# A minibinder against a helical face of nucleoside 2-deoxyribosyltransferase

A cysteine sits amid the charged and nonpolar side chains of one helical face of nucleoside 2-deoxyribosyltransferase from Eubacteriales. A 75-residue minibinder covers this face with three β-strands. All structures here are computed, and every effect on binding is a judgment drawn from a predicted interface, with nothing measured.

Target sequence: MTTVYLAGAIDGQPADQVTCWRRKAALVLKENGFSVIDPTEGKDLTAFYDPRDIVETDLANVDRADIILLEMNTKGHAYIGTAIEMRRAWEQGKPVICWGTANRESYFLRYHATAMLETLDEAIGVIVNGNYPRDTGSQE

Starting binder: QKKKRLLVFIFAIYKDKDGEKDVYVDDFLLKDKNTSKKELEKIALKYAEKYLKDKKIKITGPLKVKPTIMEYEVN

Predicted starting complex, target first:
């Protein structure tokens, strides 16, 4: 069963902006036979957590995933954790399917992303249909 | 052809001993697209009250809710 990790902005964002796209993505992906890892599931986003526990857990979950669905839709957000997760997945040869309108000019995003779509629905569609290049993280 | 549904997300906004909170409570598919904003907030409040009770959360001020809607397409 193919597992998708839901990477994107969390820190300093309204709870609905963090949660709603992830819940929708999880629902659609599970209906299409995918397993989903949502790093925000079961967490109080306003609570303090030990950074070591958060980072180690999230990176372990990236390691367990087969595909990264990566949100870049909030202009001005730093995406530090997202970028680290993206790099980890890329080094492992895992597809990084990006959606959103932020950071589209970034050399680092364009280098690491397997596909870059404008909308969540487009990105989910690419994953469900398997319509993305499989040769990531290496020189062609 | 394909049907569009409305997915409603419920967030509880309250203050407790640790400060201000804005937490995901639950979601559901909306059956009646003509449901008013006022009716949605009443439904959301019921969800949020159950959440606080189940989690044994003690609030120090009013409980507010934020229903958020996204389109959801079913094949």
């Amino acid at each position: 069963m193919t597992t998708v990790y839901l990477a994107g902005a969390i820190d300093g964002q309204p709870a609905d902006q963090v949660t709603c796209w992830r819940r929708k993505a999880a629902l659609v992906l599970k209906e299409n036979g995918f397993s989903v890892i949502d790093p925000t599931e079961g967490k109080d986003l306003t609570a303090f957590y030990d950074p070591r526990d958060i980072v180690e857990t999230d990176l372990a979950n990236v390691d367990r995933a087969d595909i990264i669905l990566l949100e870049m839709n909030t202009k001005g957000h730093a995406y530090i954790g997202t970028a680290i997760e993206m790099r980890r997945a890329w080094e492992q040869g895992k597809p990084v399917i990006c959606w959103g309108t932020a950071n589209r000019e970034s050399y680092f995003l364009r280098y690491h992303a397997t596909a870059m779509l404008e909308t969540l629905d487009e990105a989910i569609g690419v994953i469900v249909n398997g319509n993305y290049p499989r040769d990531t993280g290496s020189q062609e | 052809q394909k049907k569009k549904r409305l997915l409603v997300f419920i967030f509880a906004i309250y203050k407790d001993k640790d400060g201000e909170k804005d937490v995901y409570v639950d979601d559901f598919l909306l059956k009646d697209k003509n449901t008013s904003k006022k009716e949605l907030e009443k439904i959301a409040l019921k969800y949020a009250e159950k959440y606080l009770k189940d989690k044994k959360i003690k609030i120090t001020g009013p409980l507010k809710v934020k229903p958020t809607i996204m389109e959801y397409e079913v094949n």

The cysteine, target C20, lies against binder F9, F11, T68 and M70. The site runs from target A15 and D16 past R23 and K24 to E31, with loop residues D44 and T46 to one side. Each candidate is built from and compared with the reference, meaning the best design so far. All changes are in the binder.

## Strands 1 and 2, from the helix to the target loop

D27E+E71D+V74T alters three acidic or nonpolar positions. Binder D27 on strand 2 only grazes target R23, while on strand 3, E71 makes a backbone hydrogen bond with target K24 and V74 has no stable contact. Once these changes are introduced, the predicted interaction strengthens, and the candidate becomes the reference. E27 forms a salt bridge with target R23, D71 keeps the backbone bond, and T74 stays free. Binder K21 loses its hydrogen bond to target T46. Glutamate's extra reach is a plausible source of the gain, although it is not tested alone.

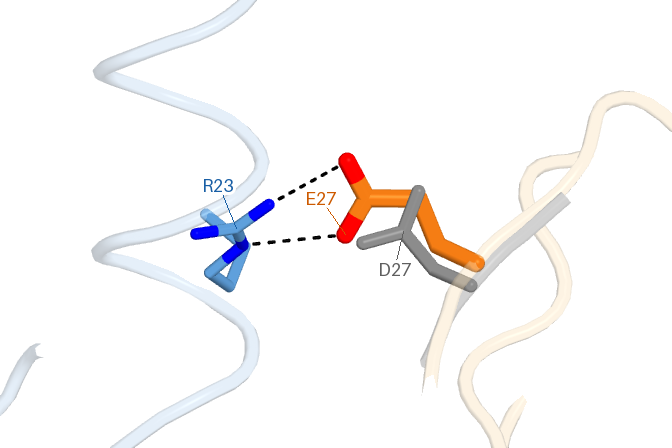
D27E beside target R23, with the old side chain in gray, the new one in orange and target residues in blue. In every panel, a dashed line is a polar contact in that particular model; some don't hold up in repeat predictions, and the text doesn't count them.

F11I+D22N replaces a strand 1 ring that covers target A15, D16, T19 and C20, and a strand 2 aspartate that rests on target A15. In the model, the pair seems to hurt badly. No reliable binding arrangement emerges. A branched isoleucine may be unable to cover the same broad patch, but D22N could also contribute.

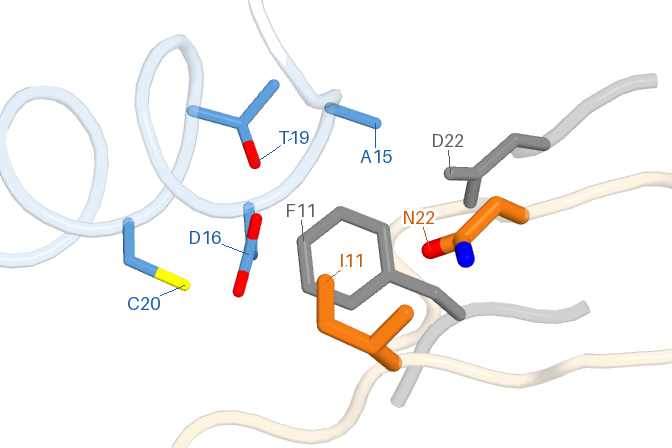
F11I+D22N with target A15, D16, T19 and C20.

K21P replaces the strand 2 lysine that forms a salt bridge with target D44. The predicted interaction suffers severely, and the model cannot place the binder with confidence. Proline removes both the positive charge and a backbone NH, so the cause could be the lost bridge, a distorted strand or both.

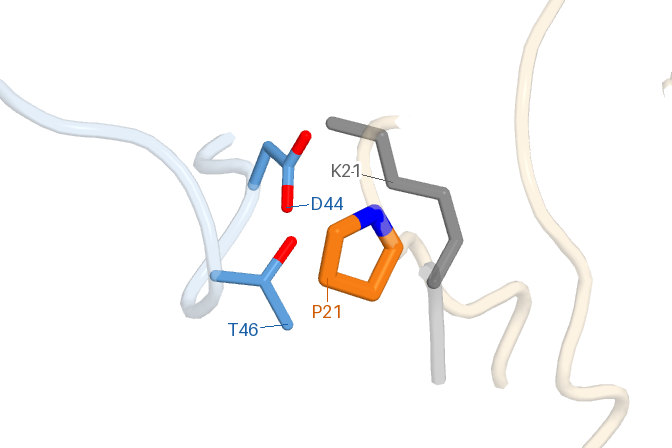
K21P laid onto the reference pose, near target D44 and T46.

E20Y+D22S changes the neighbors of that lysine: E20, which brushes target T46, and D22, which lies against target A15. The variant's affinity is estimated to be far below that of the reference, and its placement is uncertain. Both changes remove a negative charge and one adds a bulky ring, but their effects cannot be separated.

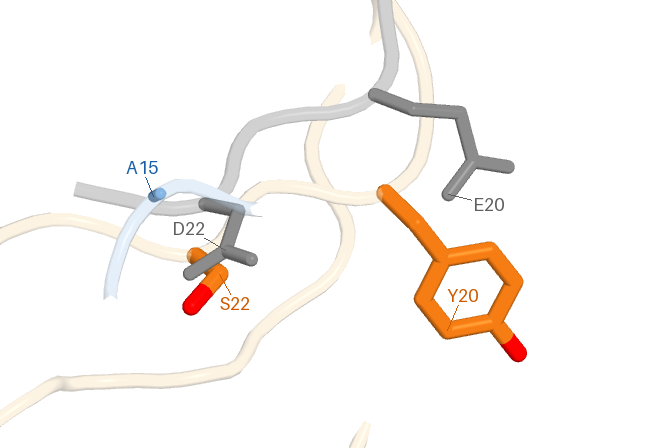
E20Y+D22S near target A15.

Consider E27L+K66L, which replaces the glutamate paired with target R23 and a strand 3 lysine lying against target D16. It is predicted to worsen binding. Each leucine makes only glancing contact with the old partner, and binder Y24 loses a hydrogen bond to target R23. These charged target residues probably suit oppositely charged neighbors better than hydrocarbon ones.

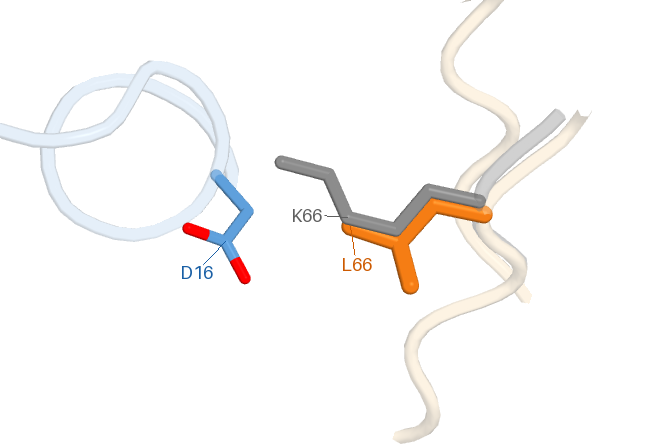
K66L beside target D16.

F11Y+K21F+E27I alters the ring over target A15, D16, T19 and C20, along with the residues bridging to target D44 and R23. What the combination does is sharply reduce predicted binding. The model finds no dependable pose. Two charged partners disappear as the ring gains a hydroxyl, and any of these could be responsible.

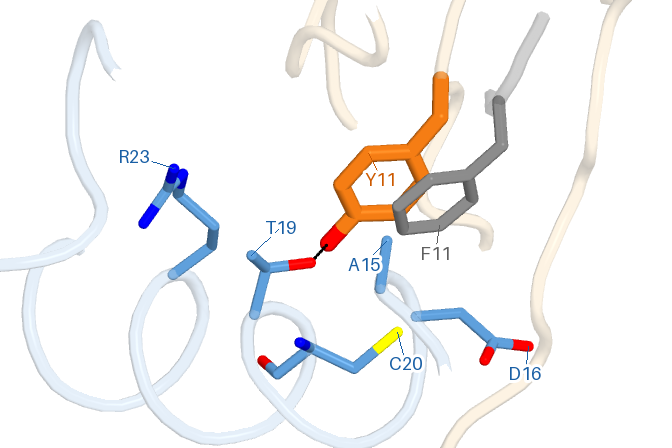
F11Y with target A15, D16, T19, C20 and R23.

F11Y+E27V changes the same ring and again replaces the partner of target R23, this time leaving K21 intact. Once both are introduced, the predicted interaction weakens greatly, and the binder's position is again unresolved. The earlier candidate containing E27L also loses that salt bridge yet stays docked, which casts suspicion on the tyrosine hydroxyl. Valine is not leucine, however, so the comparison is only suggestive.

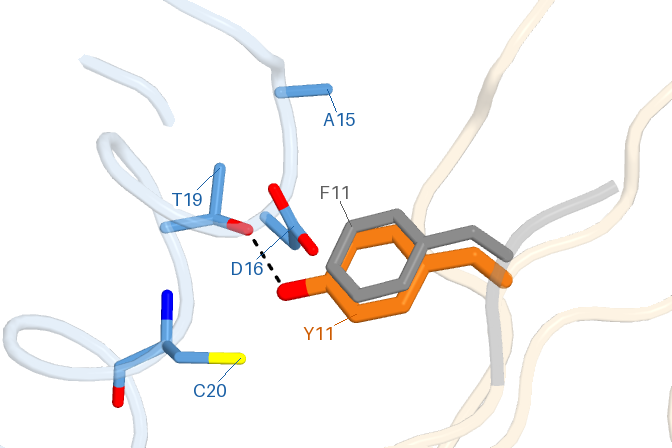
F11Y with target A15, D16, T19 and C20.

L7D+F11W changes two strand 1 residues: L7, which lies against target K24 and L27, and F11, over the patch from target A15 to C20. The changes seem to hurt the modelled binding severely, leaving no trustworthy pose. Aspartate would put a charge into a largely nonpolar contact, and tryptophan may be too large for the space under F11.

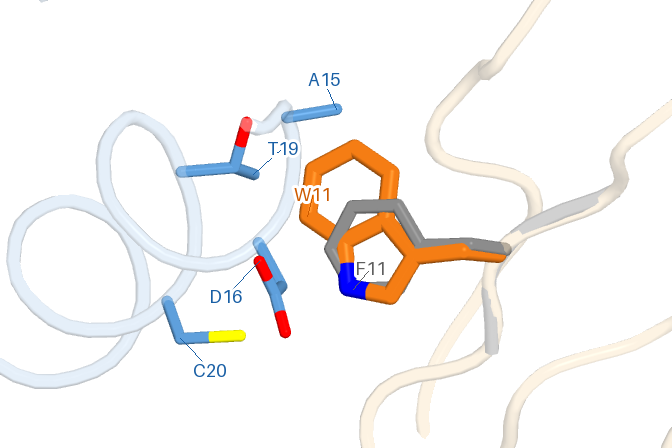
F11W laid onto the reference pose, with target A15, D16, T19 and C20.

F9V shrinks the strand 1 residue that touches target C20 and R23. The predicted interaction benefits, and F9V is carried forward. Valine keeps both contacts, and binder Y72 now also lies against target K24. Binder Y24 loses its hydrogen bond to target R23, and M70 its contact with target W21. The smaller side chain, well suited to a β-strand, may let the sheet settle more comfortably on the helix.

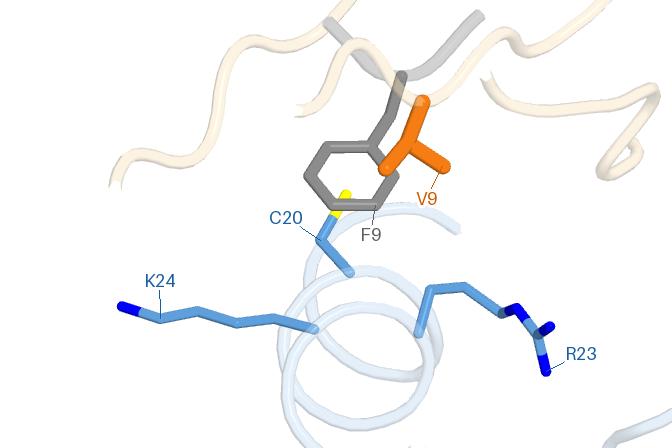
F9V with target C20, R23 and K24.

## The rim and the contacts around target C20 and K24

Q1G+K38E+D71E changes a loop residue and a helix residue, neither in lasting contact with the target, plus D71, whose backbone bonds to target K24. The variant's affinity is estimated to be close to that of the reference, which is retained. G1 and E38 stay clear of the target, and E71 keeps the bond, as expected for a main-chain interaction. Binder L7 and Y72 lose contact with target K24 at no evident net cost.

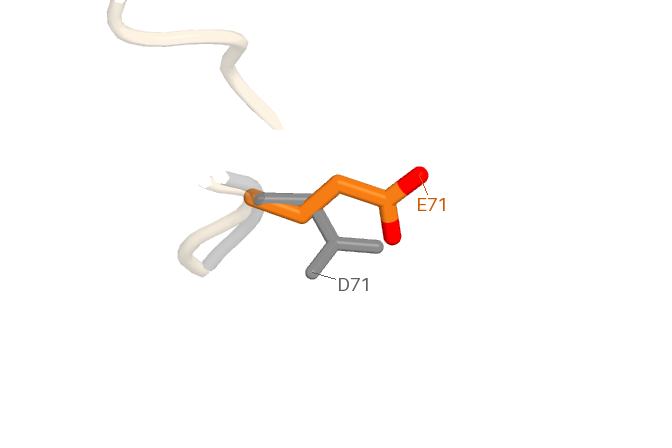
D71E, with no target residue close enough to be drawn.

Consider L29V, which shortens a strand 2 residue that only skims target L27. It tends to leave predicted binding alone and is not adopted. Valine skims the same residue, while binder Y72 loses its hydrogen bond to target E31. Neither that bond nor the extra length of leucine appears to contribute much.

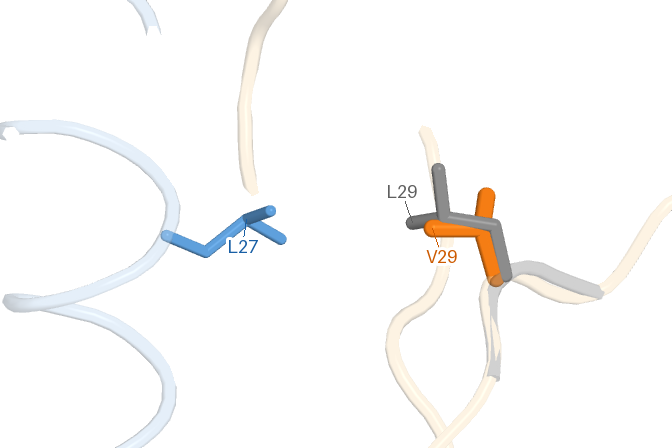
L29V beside target L27.

R5Y+L7F places two rings on strand 1, where R5 forms a salt bridge with target E31 and L7 lies against target R23, K24 and L27. What the pair does is reduce predicted binding. Y5 has no lasting contact, whereas F7 keeps all three neighbors. Binder L29 gains contact with target L27, and Y72 loses contact with target K24. The missing salt bridge is a likely cost, though crowding by F7 is also possible.

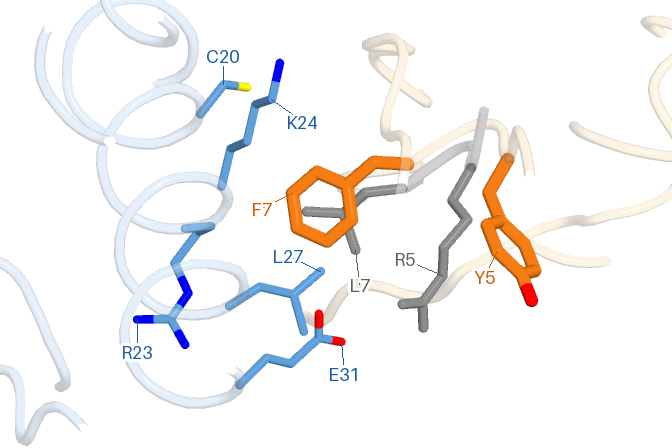
R5Y+L7F with target C20, R23, K24, L27 and E31.

K55N+M70L changes a helix residue away from the interface and the strand 3 methionine resting on target C20 and K24. Once they are introduced, the predicted interaction weakens. N55 remains out of contact and L70 touches the same two residues, so the contacts do not explain the decline. Flexible methionine may fit better than branched leucine, or K55N may affect the binder's own fold.

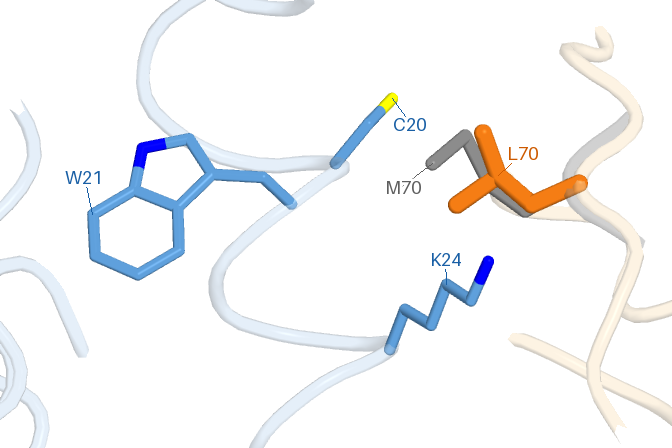
M70L with target C20, W21 and K24.

V23S+E27R+D71E alters V23, marginally in touch with target D44; E27, which lies along target R23 and forms a salt bridge with it; and D71, backbone-bonded to target K24. The combination seems to hurt greatly in the prediction, and no convincing complex results. Repulsion between the new arginine and target R23 is a natural explanation, though serine may also destabilize strand 2.

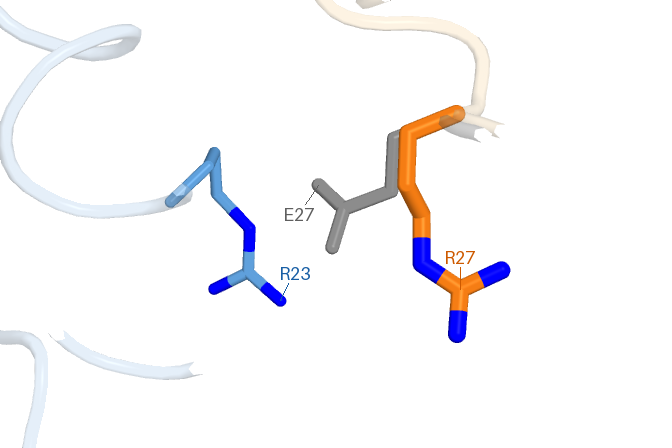
E27R laid onto the reference pose, beside target R23.

L29V+T68V shortens the residue skimming target L27 and replaces a strand 3 threonine that rests on target C20. The predicted interaction benefits, and both changes enter the reference. Each valine keeps its predecessor's contact. Binder K21 regains its hydrogen bond to target T46, and T74 takes over from Y72 in bonding to target E31. Because L29V alone makes little difference, T68V probably drives the gain. It swaps a hydroxyl for a methyl group, which should suit the fairly nonpolar cysteine.

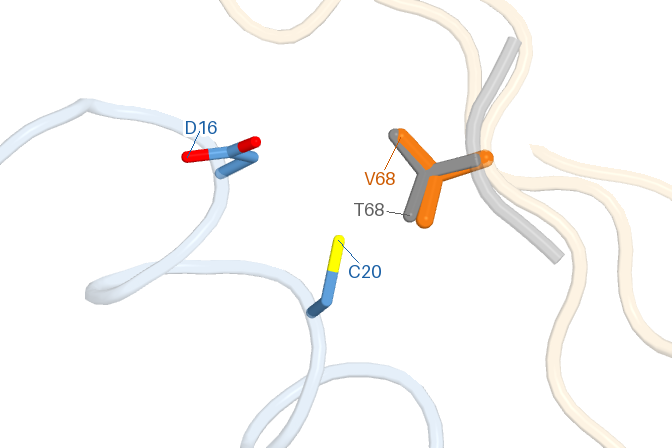
T68V with target D16 and C20.

## Strand 3 near target K24, L27 and V28

L6D+D71E changes a strand 1 leucine with no lasting target contact and restores the original glutamate at the position backbone-bonded to target K24. The variant's affinity is estimated to be higher than that of the reference, which it replaces. D6 makes no contact, E71 keeps the backbone bond, and binder L7 gains contact with target R23. The direct contacts do not account for the gain, which may reflect a subtle adjustment of the sheet.

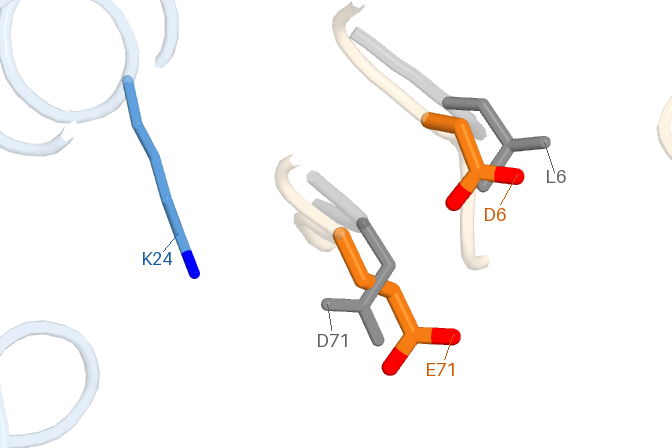
L6D+D71E with target K24.

Consider Y72R, which replaces the strand 3 ring lying across target K24, L27 and V28. It is predicted to worsen binding greatly. The binder adopts a different pose, in which R72 has no stable contact. Arginine is probably a poor cover for two aliphatic residues, and it would bring positive charge close to the target lysine.

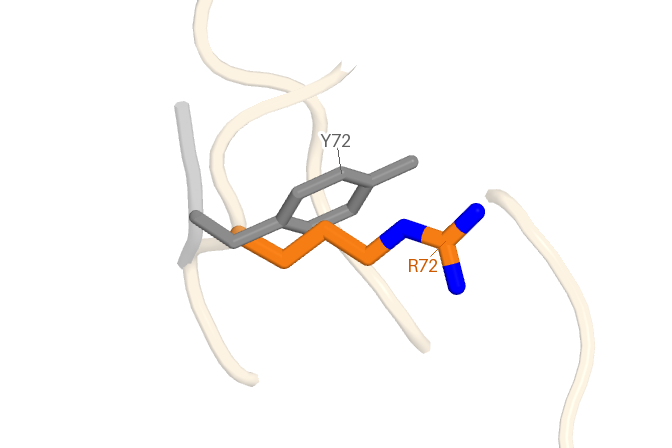
Y72R with the two binder models superimposed and no target residue close enough to be drawn.

E71Q+Y72S changes that same ring together with its neighbor, whose backbone bonds to target K24. What the pair does is reduce predicted binding by a large margin. The pose shifts, S72 makes no lasting contact, and the backbone of Q71 bonds to target Q17 instead. Taken with Y72R, this suggests that the ring helps hold the sheet in place, although E71Q is not tested separately.

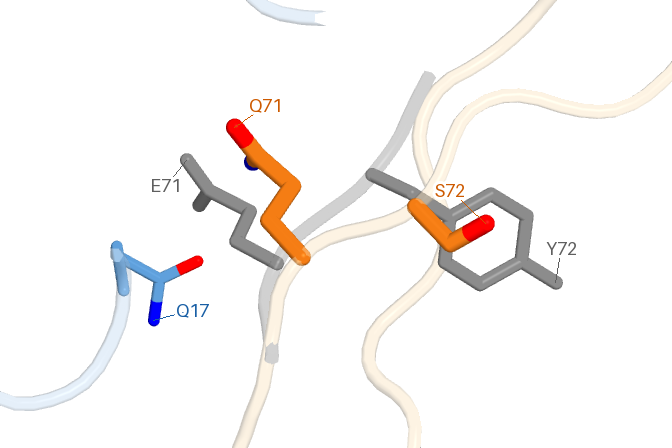
E71Q+Y72S with the two binder models superimposed, near target Q17.

## The interface as a whole

The best design is the reference established by L6D+D71E. It differs from the start by L6D+F9V+D27E+L29V+T68V+V74T, is predicted to bind far better, and has a confidently modelled interface.

Final binder: QKKKRDLVVIFAIYKDKDGEKDVYVDEFVLKDKNTSKKELEKIALKYAEKYLKDKKIKITGPLKVKPVIMEYETN

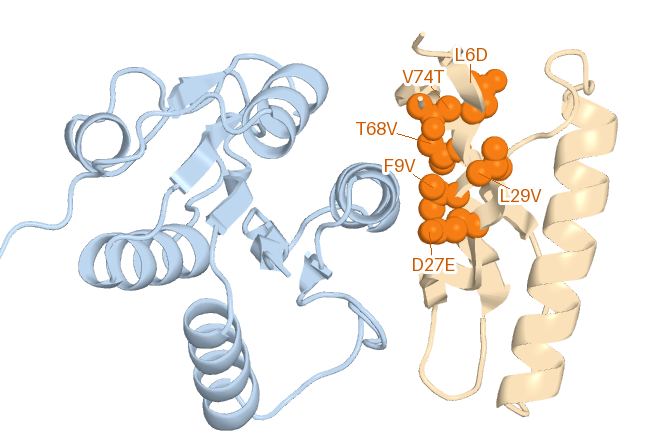
The final complex, with the target in pale blue, the binder in pale orange and side chains that differ from the start as orange spheres.

The predictions favor a nonpolar center with side chains of the right size. Around target C20, this means compact valines at binder positions 9 and 68, alongside M70. Aromatic rings flank this center, with F11 over target A15, D16, T19 and C20, and Y72 over target K24, L27 and V28. Binder L7 adds nonpolar contact with target R23, K24 and L27. Binder Y24 lies against target T19 and R23 but is never varied.

Around the center, the predictions favor complementary charges: binder E27 for target R23, K21 for target D44 and K66 for target D16. Binder R5, which can pair with target E31, also appears worth keeping. Position 71 bonds through its backbone and accepts either acidic residue.

The clearest changes to avoid are proline at binder position 21 and arginine at 72, each strongly unfavorable on its own in the model. Replacing F11 or D22, putting a charge or ring at 7, and making 27 nonpolar or positive also accompany poorer predictions, though always in combination with other changes.